# Tuning a nanobody against a SnoaL-like protein

The target is a SnoaL-like domain-containing protein from the fungus Tulasnella sp. JGI-2019a. The site spans helices and nearby loops, mixing hydrophobic side chains with polar and charged ones.

Target sequence: MAQSLATQEIASLKSNLVTLEDVRGLAKDMENGNMKRVFEECIDENVEWTFSPPADGTLGKTHPLAGVYTSRDQVLNEALAPFHARFTERWLKFETMDIFFQPSQMNDPSEHHLTKATLQMKGSAVLKKNGQNWCTHSVYIMHFDNQTKKVVKIMAYHDTAAINQVFED

Starting nanobody: QVQLQESGGGLVQAGGSLRLSCAASAALSSLYVMGWYRQAPGKERAAAAAATYSGVTYAADSVKGRFTISRDNAKNTVYLQMNSLKPEDTAVYYCAAEHILDPEENYWGQGTQVTVSS

Co-folded model of the target and the binder:
């Protein structure tokens, strides 16, 4: 009885883990422009979102988005909205190039609450300032909380020259 | 579902000032851009001034330097300070906002009349 209940509890925990299909669903919503669903249903309210490199005391800001944002509202209002205001489209048109999925490691107590995945995405849009097509490739390293199935940490890597081009006058 | 309520319109002499308010029923952080359109008699509705939550502002050329937009996030309210008013500023002023996540979700106030006498 006690061993059976413990085994059932472990099996139930594993069945609740974030899966590759969950990550594919997130990527699909991005591709379809369902960004309200992405942010409201998949991104934790207290997400830690880093646009690499984070600003530190020795390097300063290398591009306008660089830094660590400590909530969904902060990254939306302070980074993403100003960035997307430079394009004719409200959101980039996303294409999924690849997904790298790391299943949760149950033998590491510090990691069994998290599942990691990396999305390699192409984003494109038209610049308001000159009407030209713009494109970048980006890598989003994401940590999912297995209890909520929401993203709690994002480390975003972009072509910094491409980002700087968006903000040049 | 976000409701916008304007106030502060009225009659003012040319050269005078008015301050319009727009209170939102949701946190301003849920709105991408919030601002003011105006419609003069016999004219089409046109953008006057707007601001993002992060403080990036827009103003039409006809009002630059005279209209200033500001916000009070704790009160979920955006203000339009209108100075050096001219008779051609006479219009119904509408508060408008766009949802931060969905550009198809747009919200409008009922409008407030501003009349500038010569």
């Amino acid at each position: 009885m006690a061993q059976s209940l413990a085994t059932q509890e472990i099996a139930s925990l594993k069945s609740n883990l974030v899966t590759l299909e969950d990550v594919r669903g997130l990527a699909k919503d991005m591709e379809n422009g369902n960004m309200k669903r992405v942010f409201e249903e998949c991104i934790d309210e207290n997400v830690e979102w880093t646009f690499s490199p984070p600003a530190d005391g020795t390097l300063g800001k290398t591009h306008p988005l660089a830094g660590v944002y400590t909530s969904r509202d902060q990254v939306l209002n302070e980074a993403l909205a100003p960035f997307h205001a430079r394009f004719t489209e409200r959101w980039l048109k996303f294409e999924t190039m690849d997904i790298f999925f790391q299943p949760s490691q149950m033998n590491d107590p510090s990691e069994h609450h998290l599942t990691k995945a990396t999305l390699q995405m192409k984003g494109s849009a038209v610049l308001k300032k000159n009407g030209q097509n713009w494109c970048t490739h980006s890598v989003y390293i994401m940590h999912f909380d297995n209890q909520t199935k929401k993203v709690v940490k994002i480390m975003a890597y972009h072509d910094t020259a491409a980002i700087n081009q968006v903000f040049e006058d | 579902q976000v409701q916008l309520q304007e106030s502060g319109g009225g009659l003012v002499q040319a050269g005078g000032s008015l301050r319009l308010s727009c209170a939102a029923s949701a946190a301003l952080s849920s709105l991408y851009v919030m601002g003011w359109y105006r419609q003069a008699p016999g004219k089409e509705r046109a953008a006057a001034a707007a601001a993002t939550y992060s403080g990036v502002t827009y103003a039409a050329d006809s009002v630059k330097g005279r209209f200033t937009i500001s916000r009070d996030n704790a009160k979920n309210t955006v203000y339009l300070q209108m100075n050096s008013l001219k008779p051609e500023d006479t219009a119904v002023y509408y508060c408008a906002a766009e949802h931060i996540l969905d550009p198809e979700e747009n919200y409008w106030g009922q409008g407030t009349q501003v009349t500038v006498s010569s």

All structures and outcomes here are computed predictions, and none comes from an assay. Residues are numbered sequentially along each chain, without an antibody scheme. Each mutant is compared with the parent sequence, meaning the best design so far.

## 1. I100V

As a variant of the parent sequence, I100V is predicted to be a much weaker binder. Ile100, in the binder's CDR3 loop, hydrogen-bonds through its backbone to target Arg90. Valine is only one carbon smaller and offers the same backbone, yet the mutant has no reliable binding pose. That bond alone does not explain the loss.

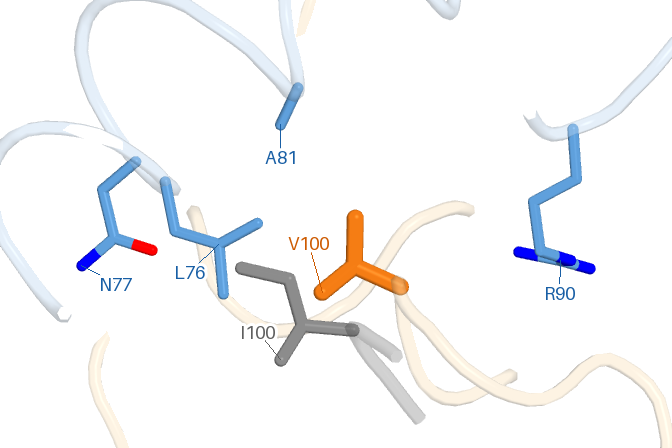
I100V near target Leu76, Asn77, Ala81 and Arg90, with the old side chain gray, the new one orange and target residues blue. In every panel, a dashed line is a polar contact in that particular model; some don't hold up in repeat predictions, and the text doesn't count them.

## 2. L101H and P103W

The L101H/P103W mutant's modelled engagement with the target likely fades sharply. In the parent's CDR3, Leu101 nestles among target Lys36, Phe39, Glu40, Leu76 and Trp91, while Pro103 rests on target Arg90. The mutant cannot be placed with confidence. Polar histidine may suit the largely oily patch poorly, or tryptophan may disturb a loop that proline stiffens.

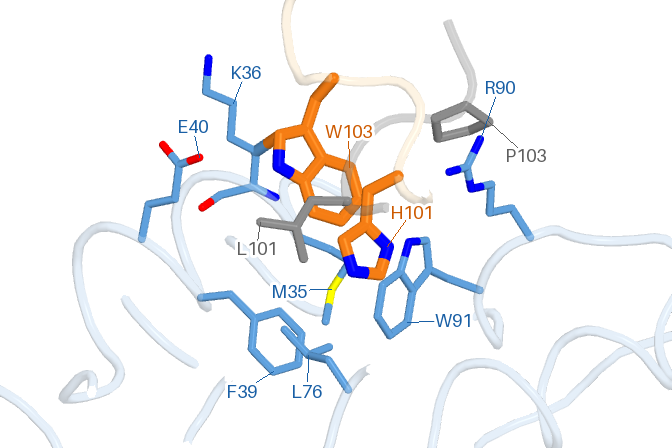
L101H and P103W beside target Lys36, Phe39, Leu76, Arg90 and Trp91.

## 3. S29R and I100Y

S29R and I100Y in the binder are expected to lower affinity greatly. Ser29, in CDR1, hydrogen-bonds to target Asp73 and Asn77. Both swaps add bulk, so crowding is plausible, but no dependable complex emerges to show it.

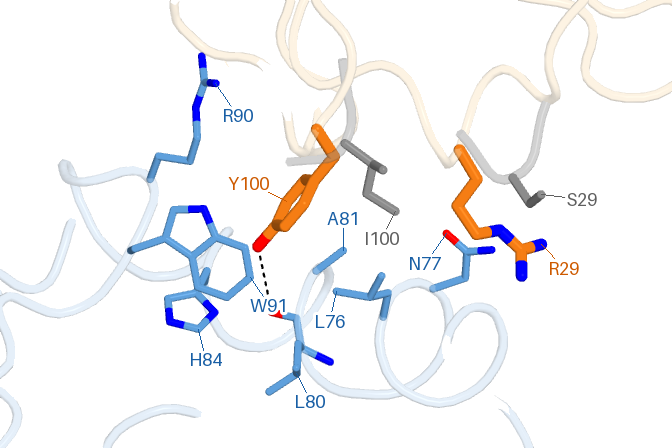
S29R and I100Y with target Leu76, Asn77, Ala81, Arg90 and Trp91.

## 4. P103D and E105L

With P103D and E105L, the nanobody is predicted to bind far more weakly. These CDR3 swaps remove the proline lying against target Arg90 and the glutamate that forms a salt bridge with target Lys36. The pose becomes uncertain, perhaps through lost rigidity, lost charge pairing or both.

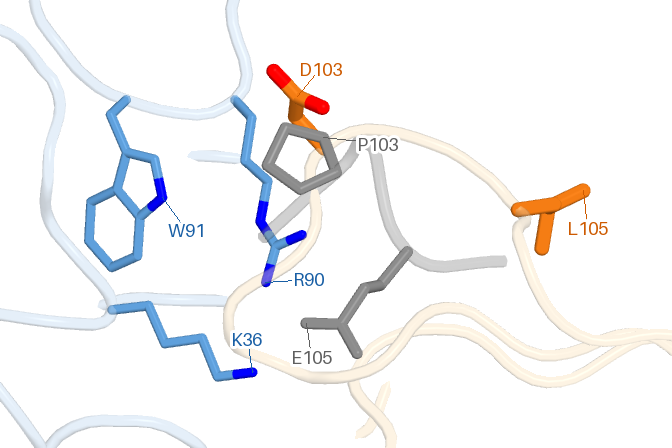
P103D and E105L overlaid on the parent's pose, near target Lys36, Arg90 and Trp91.

## 5. I100W and L101K

The I100W/L101K mutant's computed engagement likely falls steeply. Lysine brings a charge to the position facing target Phe39, Leu76 and Trp91, and tryptophan enlarges its neighbour. Burying a charge is usually costly, although without a trustworthy pose either swap could be responsible.

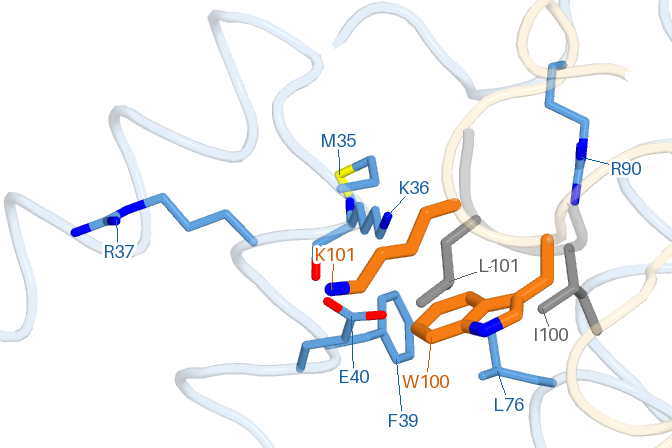
I100W and L101K overlaid on the parent's pose, near target Lys36, Phe39, Glu40 and Leu76.

## 6. Y32Q

Y32Q is expected to lower affinity substantially. Tyr32, in CDR1, leans on target Ala81 and Arg90 and hydrogen-bonds to the backbone of target Ala85. Glutamine can also form hydrogen bonds, but yields no convincing complex, suggesting that the ring's shape or reach matters in this parent.

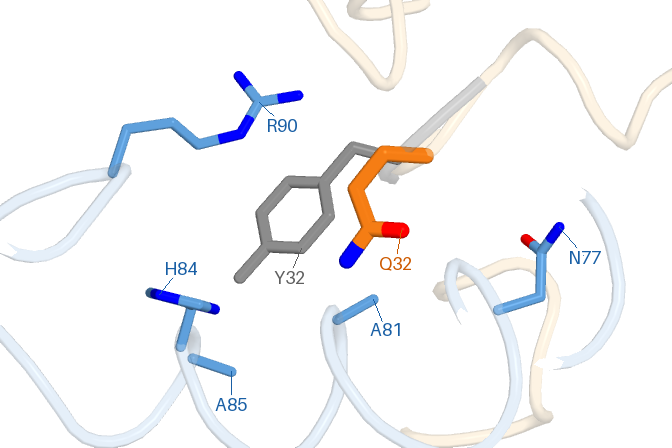
Y32Q beside target Ala81, His84, Ala85 and Arg90.

## 7. Y32G and Y53W

Relative to the parent sequence, Y32G/Y53W is a far weaker predicted binder. Glycine strips away the same ring, while tryptophan enlarges a CDR2 residue touching target Asn77. No clear pose results. Losing Tyr32 may be enough, given the previous mutant. The starting nanobody remains the parent.

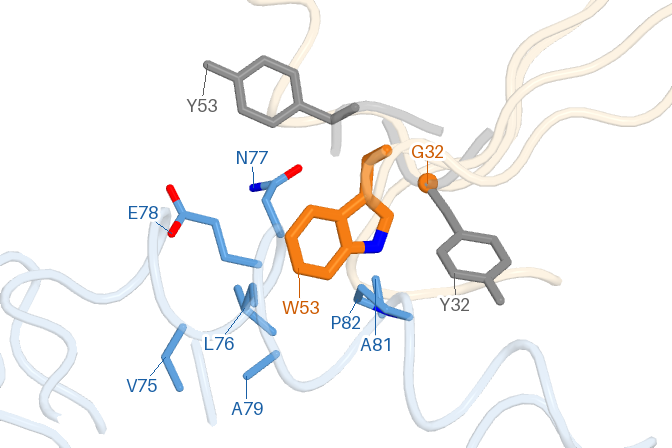
Y32G and Y53W overlaid on the parent's pose, near target Asn77, Glu78, Ala81 and Pro82.

## 8. Y58F and L101I

The Y58F/L101I mutant's predicted engagement likely intensifies greatly. In CDR2, Tyr58 has no lasting contact, whereas Phe58, lacking the hydroxyl, settles against target Pro82 and Ala85, a natural surface for a nonpolar ring. Binder Ile101 keeps most of leucine's packing but loses the contact with target Lys36 and the backbone bond to Trp91.

The whole pose shifts. Binder Ser30 gains hydrogen bonds to target Asp73 and Asn77, while binder Tyr32 lifts off target Ala81 and Arg90. This mutant alone cannot divide the credit, and both swaps enter the parent sequence.

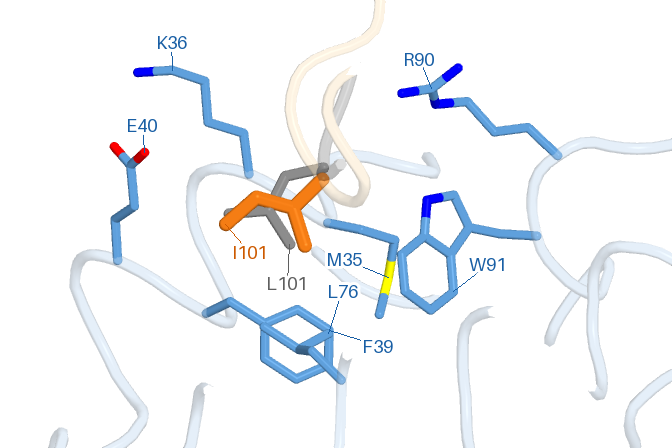
L101I among target Lys36, Phe39, Glu40, Leu76 and Trp91.

## 9. S54R and I101L

S54R and I101L together are expected to raise affinity. In CDR2, Ser54 touches only target Asn77, but the long, positive Arg54 forms salt bridges with target Asp73 and Glu78 and also lies along Gln74. The restored Leu101 trades target Glu40 for Lys36, which also gains a salt bridge from binder Asp102. Better charge pairing may explain the gain, though either swap could contribute. Both are carried forward.

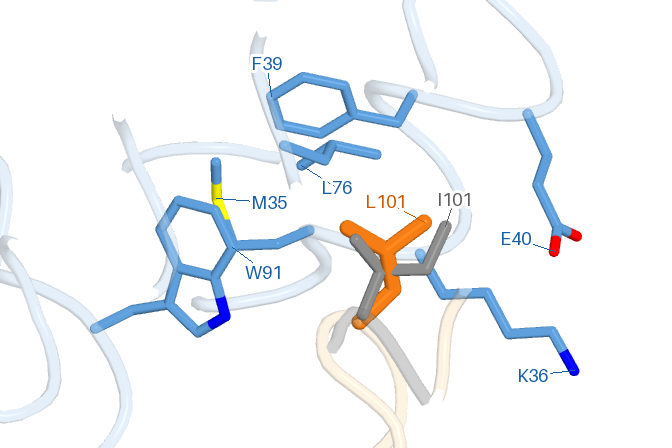
I101L among target Met35, Lys36, Phe39, Leu76 and Trp91.

## 10. R54L and N106T

As a variant of the parent sequence, R54L/N106T is predicted to bind about equally well. Leu54 gives up the salt bridges, but still lies against target Gln74, Asn77 and Glu78 and adds a backbone hydrogen bond to Asn77. In CDR3, Asn106 only grazes target Arg90, and Thr106 makes no lasting contact. Retained packing and a regained salt bridge from binder Glu105 to target Lys36 may offset the losses. Neither swap is kept.

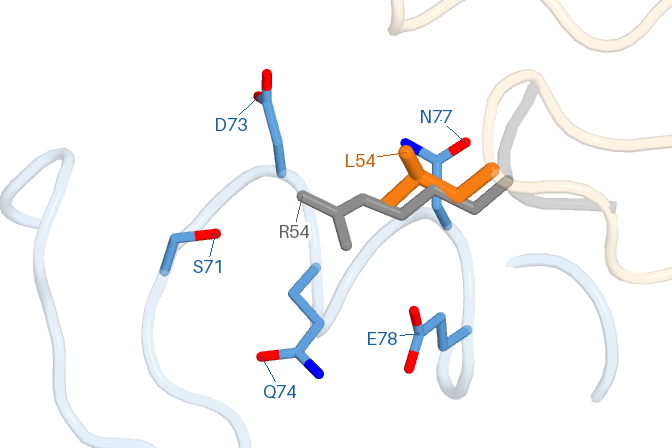
R54L beside target Asp73, Gln74, Asn77 and Glu78.

## 11. V56T and I100W

The V56T/I100W mutant's modelled engagement likely fades markedly. Val56, in CDR2, contacts target Glu78 and Pro82, and Ile100 now fits against target Leu76, Asn77 and Ala81. The mutant has no credible pose. Tryptophan may be too large for that space, although threonine's part is unresolved.

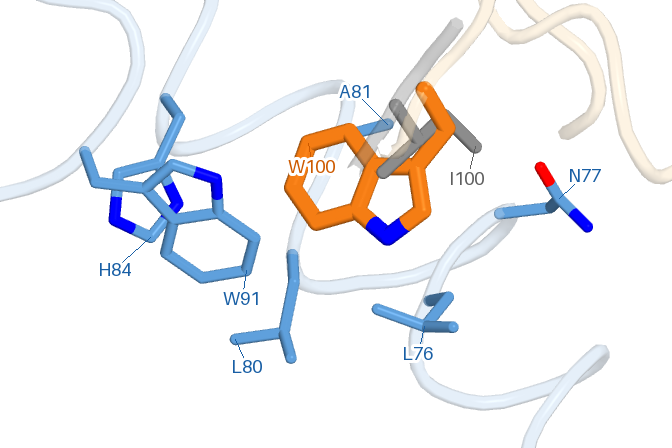
I100W near target Leu76, Asn77, Ala81 and Trp91.

## 12. V56N

V56N in the binder is expected to raise affinity. Asn56 gives up valine's contact with target Glu78, stays against Pro82 and adds a hydrogen bond to Arg86. Its amide is a good partner for arginine, which plausibly explains the gain. Elsewhere, binder Val33 reaches target Ala85 and framework Tyr37 bonds to target Lys128, while binder Ser30 releases target Asp73. This mutant becomes the parent sequence.

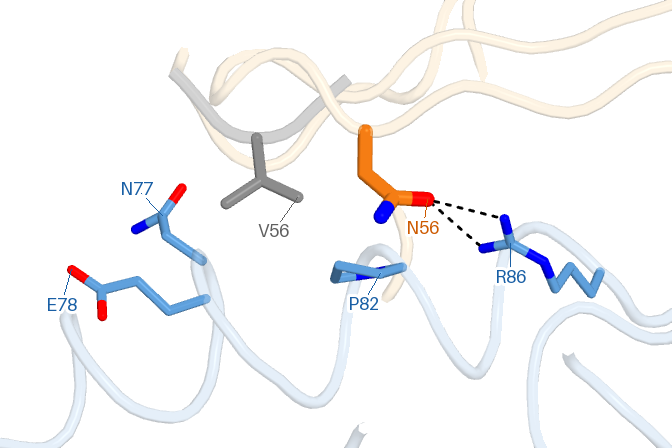
V56N beside target Asn77, Glu78, Pro82 and Arg86.

## 13. L31V and N56G

Compared with its parent, L31V/N56G is predicted to be a much weaker binder. Leu31, in CDR1, rests on target Leu76, which the shorter valine scarcely reaches. Gly56 has no side chain to meet target Pro82 or Arg86. Both losses may contribute.

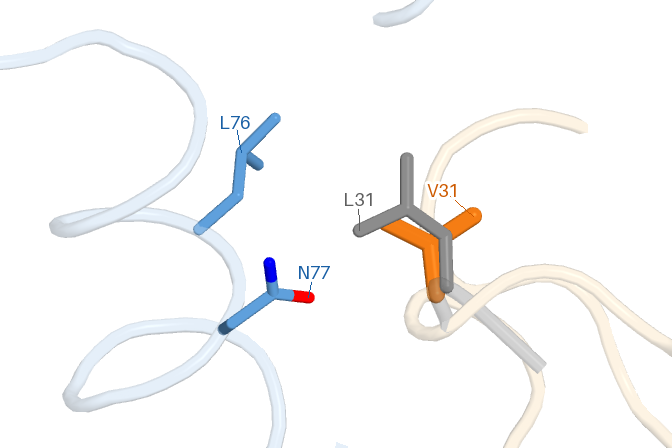
L31V next to target Leu76 and Asn77.

## 14. F58Y

The F58Y mutant's computed engagement likely drops sharply. Binder Phe58 lies against target Ala85, Arg86 and Lys128. Tyrosine leaves Ala85 and hydrogen-bonds to the backbone of target Lys128 and Lys129. Those bonds may not repay the cost of taking the hydroxyl out of water and altering the packing. This lone reversal supports a role for Y58F in mutant 8.

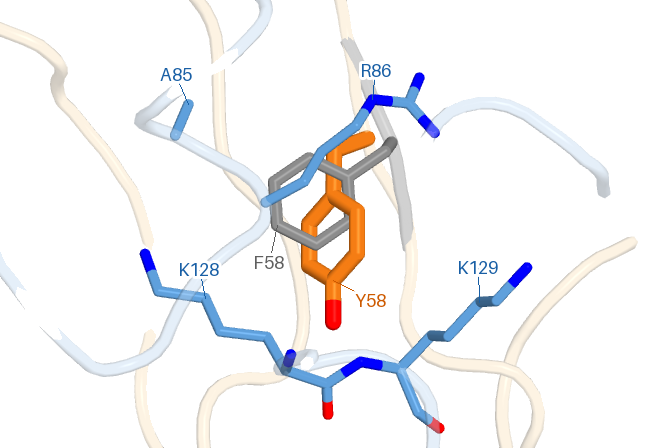
F58Y among target Ala85, Arg86, Lys128 and Lys129.

## 15. R54Q and E105Y

R54Q and E105Y are expected to lower affinity severely. In the parent, Arg54 pairs with target Glu78 and Glu105 with target Lys36. Neutral replacements can form neither salt bridge, and the pose is unresolved. Since mutant 10 tolerates losing Arg54, suspicion leans toward E105Y, but neither swap is tested alone.

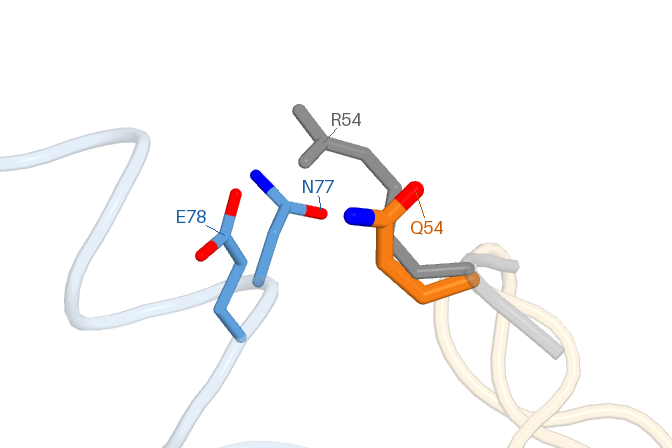
R54Q overlaid on the parent's pose, near target Asn77 and Glu78.

## What this target wants from a binder

The best design is mutant 12, which carries S54R, V56N and Y58F. It has a confidently modelled interface and is predicted to bind far better than the start.

Final sequence: QVQLQESGGGLVQAGGSLRLSCAASAALSSLYVMGWYRQAPGKERAAAAAATYRGNTFAADSVKGRFTISRDNAKNTVYLQMNSLKPEDTAVYYCAAEHILDPEENYWGQGTQVTVSS

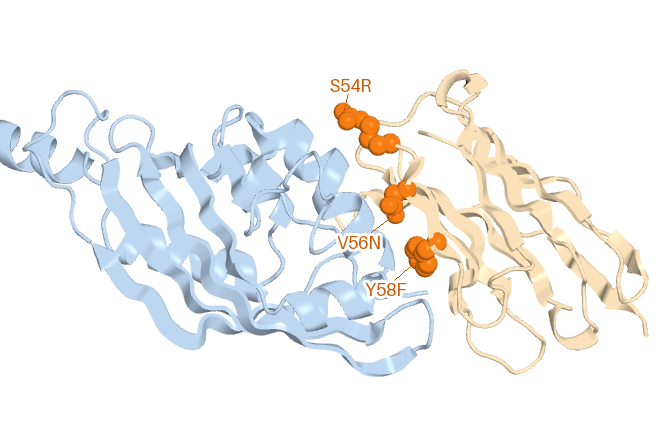
The final complex, with the target pale blue, the binder pale orange and the S54R, V56N and Y58F side chains as orange spheres.

In CDR2, the predictions favor phenylalanine at 58, against target Ala85, Arg86 and Lys128, and asparagine at 56, bonding to target Arg86. Single swaps support both choices. Binder position 54 suits a side chain that can lie along target Asn77 and Glu78: arginine adds charge pairing, but leucine appears tolerable.

In CDR3, they favor isoleucine at 100 and an aliphatic residue at 101, where leucine meets target Met35, Phe39, Leu76 and Trp91. Around these, the binder's acidic Glu98, Asp102 and Glu105 complement target Arg90 and Lys36.

The predictions argue most directly against tyrosine at binder position 58, valine at 100 and, in the starting pose, glutamine at 32. Paired swaps also warn, less conclusively, against aromatics at 100, polar or charged residues at 101, shorter side chains at 31 and 56, and replacing Pro103 or Glu105.